Variants of a minibinder against a DinB-like domain-containing protein

The target is a DinB-like domain-containing protein from Planctomycetia.

Target sequence: MNTTFDNDITINQMQLAYLDRIAADLPADQHYASAAGHGHSPAWVLGHLAIVGEMGCMLLGGEVTHREWIPVFGPGSSGKVEPDDAYTQESFLAAINTAYPKMHTLAAAADEELLARPHGVELLEDTPVKTVSQMTTLILTNHFAFHLSQLSSCRRAAGHAALF

Starting binder sequence: SKEMLKKILKNDEEILKNIPPEGLQDYYEKVIQTIEFLKGEYGDKYAPLFEEKKRKVQEARDNAKELAEAVKKTIELVEELEKQ

In silico complex, binder last:
């Protein structure tokens, strides 16, 4: 078991706890509503975090379990979400709280050959993020934090004080 | 989404090479679903090509090596379309 991602995992564990606290205060009637200023609904942001978490697992030898979410919530999707019984906050939180801990386990078990491979994500080809190792750090830290901030904004718009 | 669906098929191809028989039906269903999503992403112009690939996957449903080969041919189609 490697220690390459120990700090990233610690940060992501904090982020997962903050996500649960933020989600507890998100009004159900705002789930599909586009928040002023950033344009993405809580439904889209949660579904996007879920599918990106599953993609991170796949890069590390796991799999994507919600392939049906890719057209709606995946990278490059429009951000428009039509209501669906499968797109509940509960479903997305369950997927997030399954995928990211699984990614922590897979990341700690990954060998040097796997971590050195190109990540193969075309959107990031012109960035310094080149490898599976670097992509893993990005997913666990920067990417998660960016979308957590969007949800924090939705929570504040509903009348709650900032958590951070 | 086209890029992610292609990566998923590449992962499926590798899994199918060593899949135990009891897992074959589940991956067959996943492959069919993924080809349907690719068809939707590429639109009506290319839908007949993806229907042909889906048919080849259906013909291979009971044999892991044949299914992996049909998945490989679907990946090659996507890579060819990317050149256009």
């Amino acid at each position: 078991m490697n220690t390459t991602f120990d700090n990233d995992i610690t940060i992501n564990q904090m982020q997962l706890a903050y996500l649960d606290r933020i989600a507890a205060d998100l009004p159900a009637d705002q789930h599909y509503a586009s928040a002023a200023g950033h344009g993405h609904s809580p439904a889209w942001v949660l579904g996007h975090l879920a599918i990106v978490g599953e993609m991170g697992c796949m890069l590390l030898g796991g799999e994507v379990t919600h392939r049906e979410w890719i057209p709606v919530f995946g990278p490059g999707s429009s951000g428009k979400v039509e209501p669906d019984d499968a797109y509940t906050q509960e479903s997305f939180l369950a997927a997030i709280n399954t995928a990211y801990p699984k990614m922590h386990t897979l990341a700690a078990a990954a060998d040097e050959e796997l971590l050195a491979r190109p990540h193969g994500v075309e959107l990031l080809e012109d960035t310094p993020v080149k490898t599976v190792s670097q992509m893993t750090t990005l997913i666990l830290t920067n990417h998660f934090a960016f979308h957590l901030s969007q949800l924090s904004s939705c929570r504040r718009a509903a009348g709650h004080a900032a958590l951070f | 989404s086209k890029e992610m669906l292609k990566k998923i098929l590449k992962n499926d191809e590798e899994i199918l090479k060593n899949i135990p028989p009891e897992g074959l039906q589940d991956y067959y269903e996943k492959v069919i679903q993924t080809i349907e999503f690719l068809k939707g992403e590429y639109g009506d112009k290319y839908a007949p090509l993806f229907e042909e690939k889906k048919r080849k996957v259906q013909e291979a449903r009971d044999n892991a090596k044949e299914l992996a080969e049909a998945v490989k041919k679907t990946i090659e189609l996507v890579e060819e379309l990317e050149k256009q």

All structures and binding effects described here are predicted by computation, and none has been measured.

Round 1 changes I to V at position 8, in the binder's first helix, and gives a predicted gain. The isoleucine lies against target M58, V64, R67 and I70, and the valine keeps all of these but I70. Since a contact is lost, the benefit may come from a slightly smaller hydrophobic group letting the helix settle more comfortably. V8 is carried forward in the best design so far.

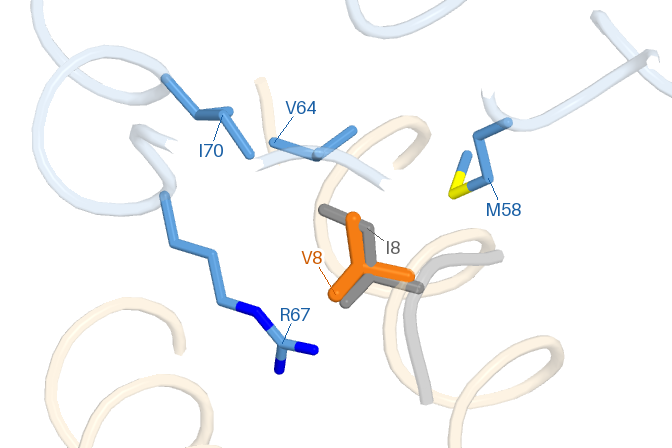
I to V at binder position 8, with the old side chain in gray, the new one in orange, and target M58, V64, R67 and I70 in blue. The close-ups each come from a single predicted structure, whose polar contacts are dashed; only those that persist from model to model count as bonds in the text.

Round 2 combines E to R at position 3 with V to I at position 8, and the variant is far inferior by the score. Binder E3 rests on target V121 and E122 and hydrogen bonds to the E122 backbone. Arginine might seem a better neighbor for that acidic loop, but the variant cannot be placed reliably on the target. It also undoes the favorable valine edit, so the arginine's own share is uncertain.

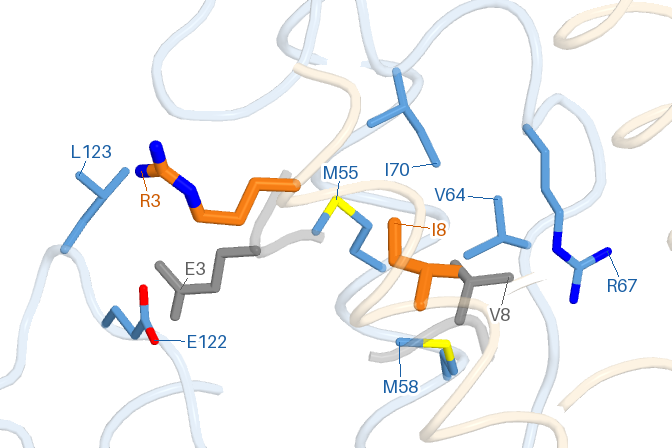
E to R at binder position 3 and V to I at position 8, with target M58, V64, R67, I70 and E122.

In round 3, L to H at position 5 and D to L at position 12 bring a large predicted loss. Binder L5 touches target I70, and binder D12 forms a salt bridge with target R67. No dependable complex emerges, but the edits put a polar ring at a hydrophobic contact and remove the arginine's charge partner. Either could be responsible.

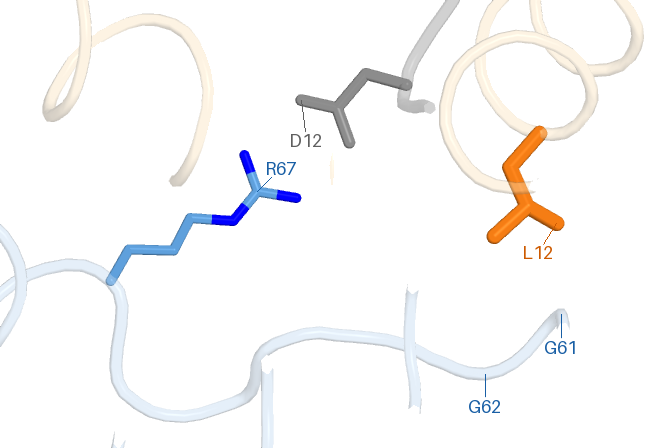
D to L at binder position 12, near target G61, G62 and R67.

Round 4 pairs S to M at position 1 with V to E at position 8, for a large predicted loss. Binder S1 hydrogen bonds to the backbone of target I70 and, through its own backbone, to that of target P75. Methionine lacks the serine hydroxyl, while glutamate brings a charge toward target M58 and V64. Both are plausible costs, though the variant's binding geometry is unresolved.

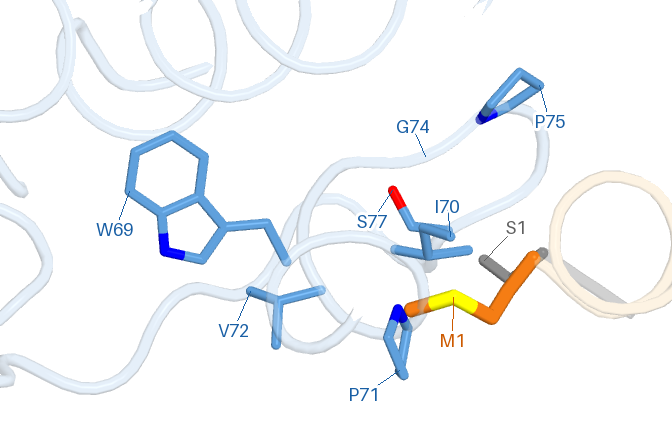
S to M at binder position 1, beside target I70, P71, P75 and S77.

Round 5 edits the second helix, with V to E at position 31 and E to K at position 41, and is far inferior by the score. Binder V31 only grazes target R67, and binder E41 leans on target P71. These modest contacts do not explain so large an effect, and there is no trustworthy model of the new ones.

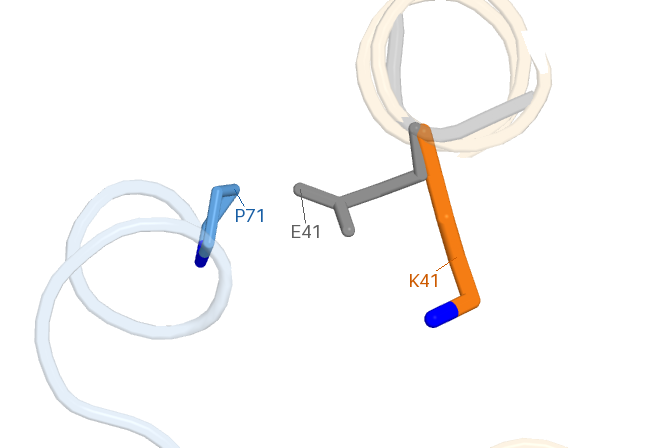
E to K at binder position 41, next to target P71.

Round 6 makes V to I at position 8 together with F to E at position 37. The predicted loss is large. The ring of binder F37 lies across target R67, E68 and P71, so a glutamate would give up hydrophobic surface and might be repelled by E68. This is an inference, because the variant has no well-defined placement and the isoleucine is already disfavored.

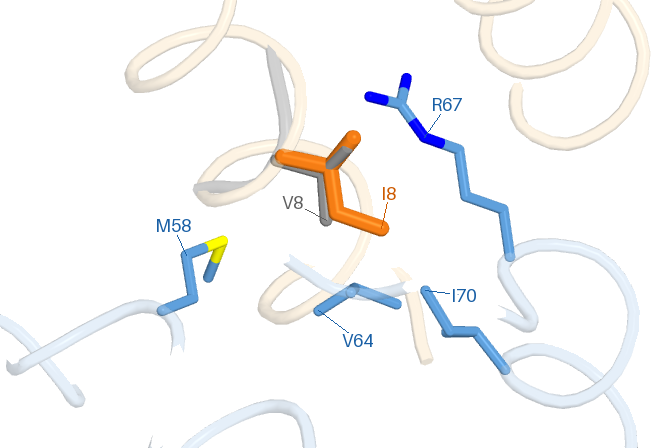
V to I at binder position 8, among target M58, V64, R67 and I70.

Round 7 introduces M to L at position 4 and K to M at position 7, and the result is superior by the score. Binder L4 retains the methionine's contacts with target M55 and I70 but no longer reaches I51. Binder K7 touches target V121 and hydrogen bonds to the backbone of target H119, whereas M7 gives up that bond and lies between target M58 and V121. An uncharged chain plausibly suits this hydrophobic patch, although neither edit is tested alone. L4 and M7 join V8 in the best design so far.

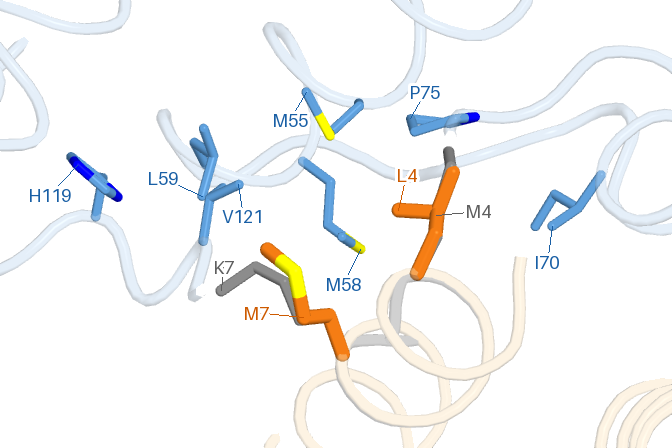
M to L at binder position 4 and K to M at position 7, with target M55, M58, I70, H119 and V121.

Round 8 changes only E to N at position 3 and produces a large predicted loss. Asparagine removes the charge that binder E3 holds near target E122, yet the binder no longer docks convincingly. In this background, the glutamate's packing and backbone hydrogen bond may be worth more than the repulsion costs.

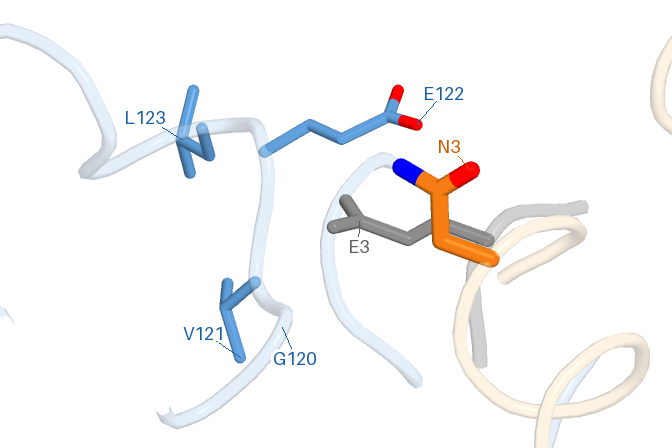
E to N at binder position 3, beside target G120, V121, E122 and L123.

With V to R at position 8, round 9 is far inferior by the score. Binder V8 is surrounded by target M58, V64 and R67, and an arginine there would probably be both crowded and too near another positive charge. Its actual contacts are uncertain, but the result agrees with a preference for a small nonpolar side chain.

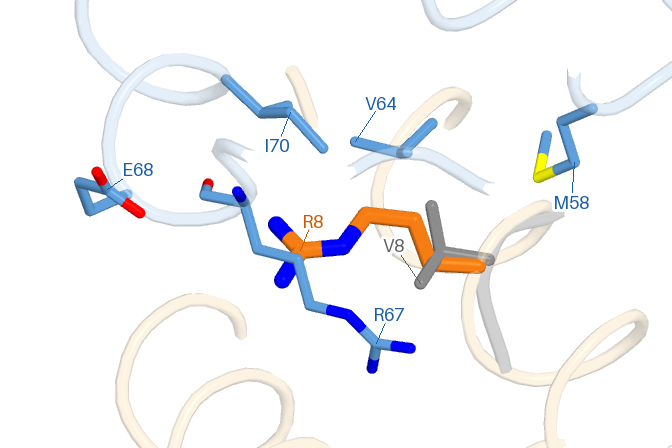
V to R at binder position 8, with target M58, V64, R67, E68 and I70.

Round 10 changes E to Q at position 82, in the fourth helix, and gives a large predicted loss. Binder E82 sits close to target E122, so neutralizing it would be expected to relieve repulsion. Instead the prediction fails to settle on a complex, which the contacts do not explain.

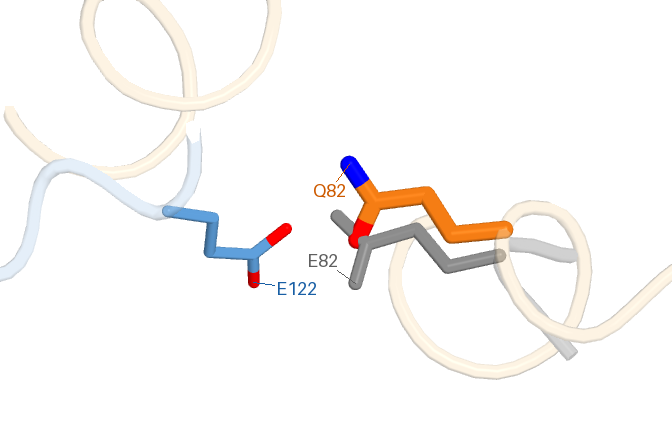
E to Q at binder position 82, near target E122.

In round 11, L to I at position 5 leaves the design far inferior by the score. The leucine rests against target I70, while the isoleucine only brushes I70 and P71. Binder S1 also loses its packing against target I70 and its hydrogen bonds to the backbone of I70 and P75. Isoleucine branches closer to the main chain, and that difference in shape appears enough to dislodge the binder's N-terminus.

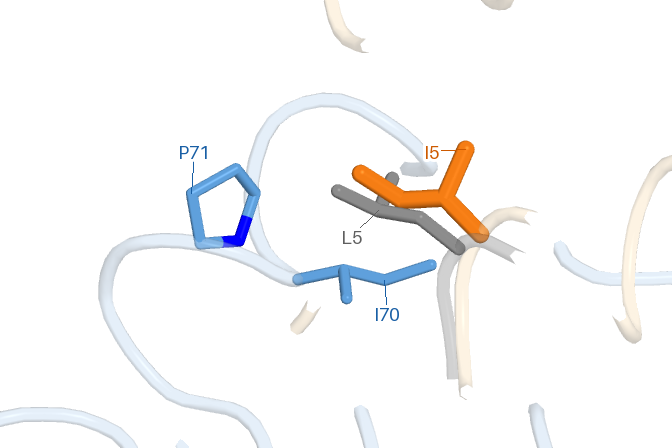
L to I at binder position 5, with target I70 and P71.

Round 12 combines E to A at position 3 with E to Q at position 82, and the predicted loss is large. Both binder glutamates lie near target E122, and removing their charges leaves no credible bound arrangement. Q82 is very costly by itself, so this says little about the alanine.

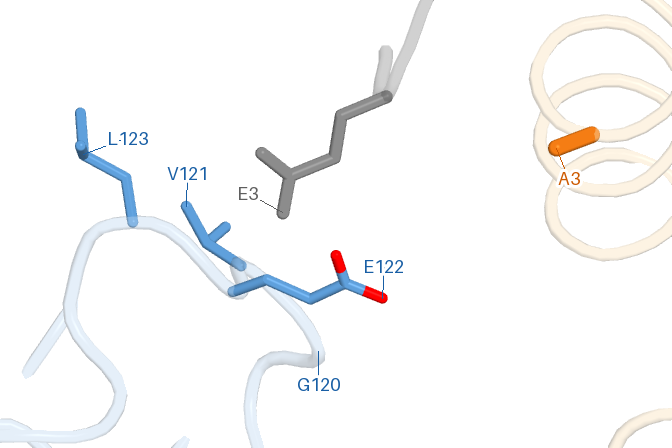
E to A at binder position 3, beside target G120, V121, E122 and L123.

Round 13 makes D to W at position 12 and E to N at position 82, and is far inferior by the score. Tryptophan cannot reproduce the salt bridge from binder D12 to target R67, and the binder again loses its glutamate near target E122. Without a reliable structure or separate edits, the two effects cannot be disentangled.

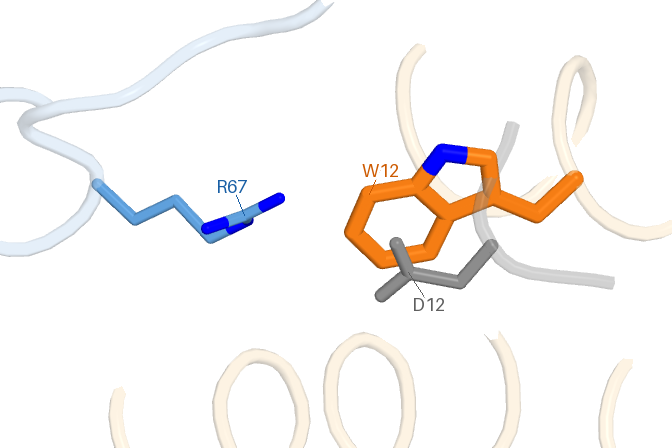
D to W at binder position 12, next to target R67.

Round 14 changes K to S at position 30, for a large predicted loss. Binder K30 forms a salt bridge with target E63, lies along target R67 and makes a backbone hydrogen bond to it. The variant's position on the target is uncertain, but serine is uncharged and presumably too short to replace that packing.

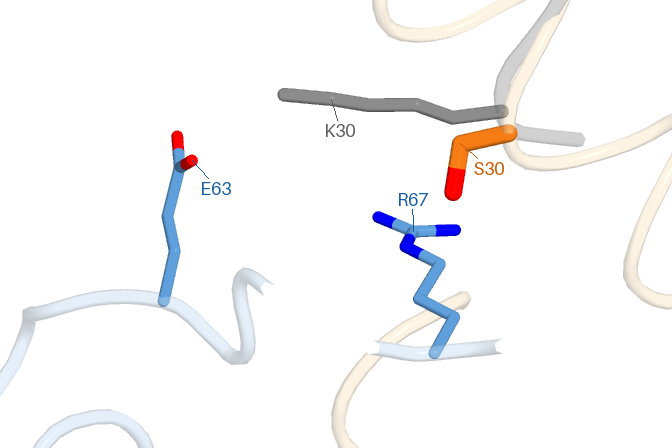
K to S at binder position 30, with target E63 and R67.

Round 15 pairs E to K at position 3 with Y to A at position 27, and comes out about level by the score. Binder K3 forms a salt bridge with target E122 but loses the backbone hydrogen bond and the contact with target V121. Binder A27 gives up the tyrosine's hydrogen bond to target E63, while binder M7 picks up target G120. Gains and losses may cancel, and neither edit is kept.

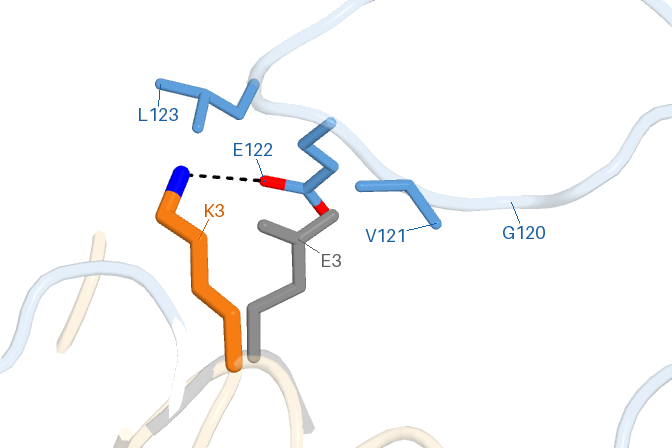
E to K at binder position 3, beside target G120, V121, E122 and L123.

In round 16, L to M at position 4 and Y to R at position 27 yield a predicted gain. Where binder L4 touches target M55 and I70, M4 also reaches I51, V64 and P75, and binder M7 now meets target M55. Binder R27 replaces the tyrosine's hydrogen bond to target E63 with a salt bridge, as binder K30 loses its own. Some like charges come close, binder R27 to target R67 and binder D12 to target E63. The broader packing, the new charge pair or both apparently outweigh this, and both edits enter the best design so far.

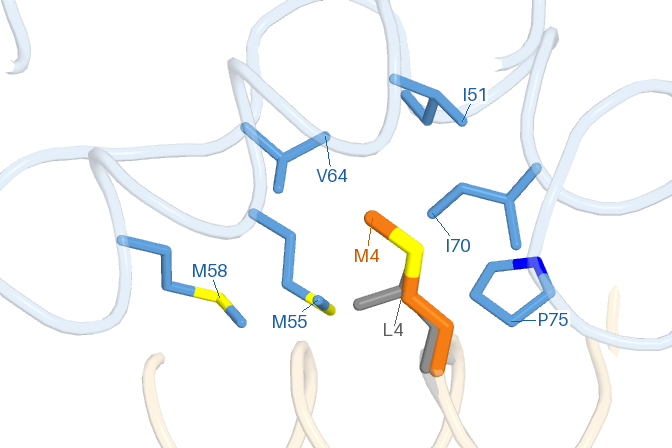
L to M at binder position 4, among target I51, M55, M58, V64, I70 and P75.

Round 17 makes E to N at position 3 and F to L at position 37, and the variant is superior by the score. Binder N3 hydrogen bonds to the backbone of target G120 as well as E122, without the glutamate's like charge or its contact with target V121. Binder L37 covers target R67, E68 and P71, as the phenylalanine does. Elsewhere, binder N11 gains a hydrogen bond to the backbone of target G62, and binder K6 loses a salt bridge with target E122. The same asparagine is very costly in round 8, so its effect seems to depend on L37, M4 or R27. Both edits are kept.

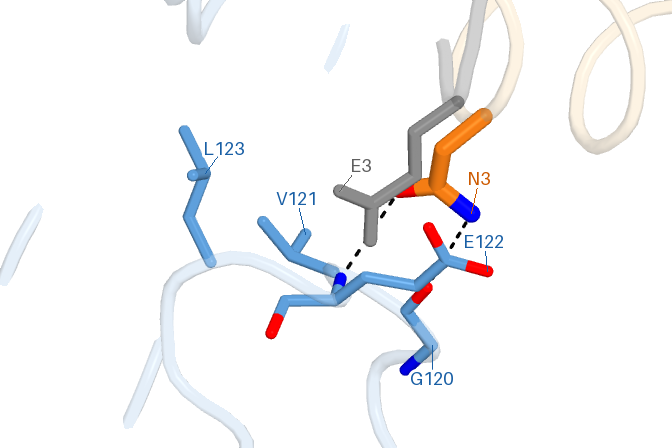
E to N at binder position 3, with target G120, V121, E122 and L123.

The round 17 design is the best overall and is far superior to the start by the score, with a confidently modelled interface. It differs from the start at binder N3, M7, V8, R27 and L37.

Final binder sequence: SKNMLKMVLKNDEEILKNIPPEGLQDRYEKVIQTIELLKGEYGDKYAPLFEEKKRKVQEARDNAKELAEAVKKTIELVEELEKQ

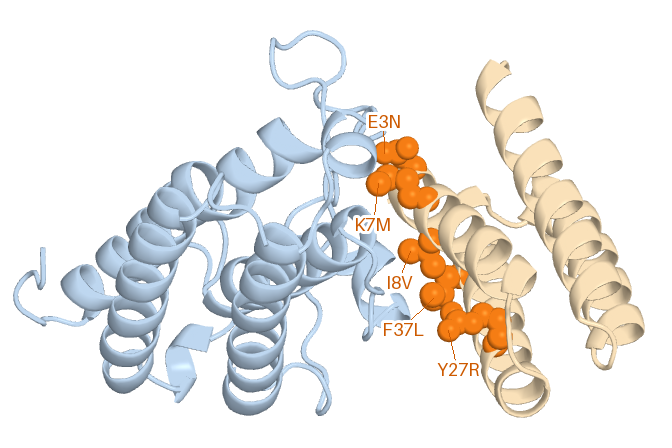
The whole final complex, with the target in pale blue, the binder in pale orange, and side chains that differ from the start as orange spheres.

Against this target, the predictions favor a first helix with a closely fitted hydrophobic face toward target M55, M58, V64 and I70. That means a small valine at binder position 8 and leucine rather than isoleucine at 5, with S1 holding the target backbone alongside. The best combination also has flexible methionines at 4 and 7 and a leucine at 37, though these are judged only in paired edits.

Around that face, the predictions favor complementary polar groups: binder D12 and T34 for target R67, a long K30 lying along that arginine, and a positive R27 for target E63. At binder position 3, the leading designs hydrogen bond to the backbone of the target's E122 loop, with asparagine favored only in the final combination. The predictions argue against bulk or charge at binder position 8, shortening K30, and neutralizing E82, however awkward its charge looks. Less directly, they also argue against removing the acid at 12 or putting polar side chains at 5 and 37.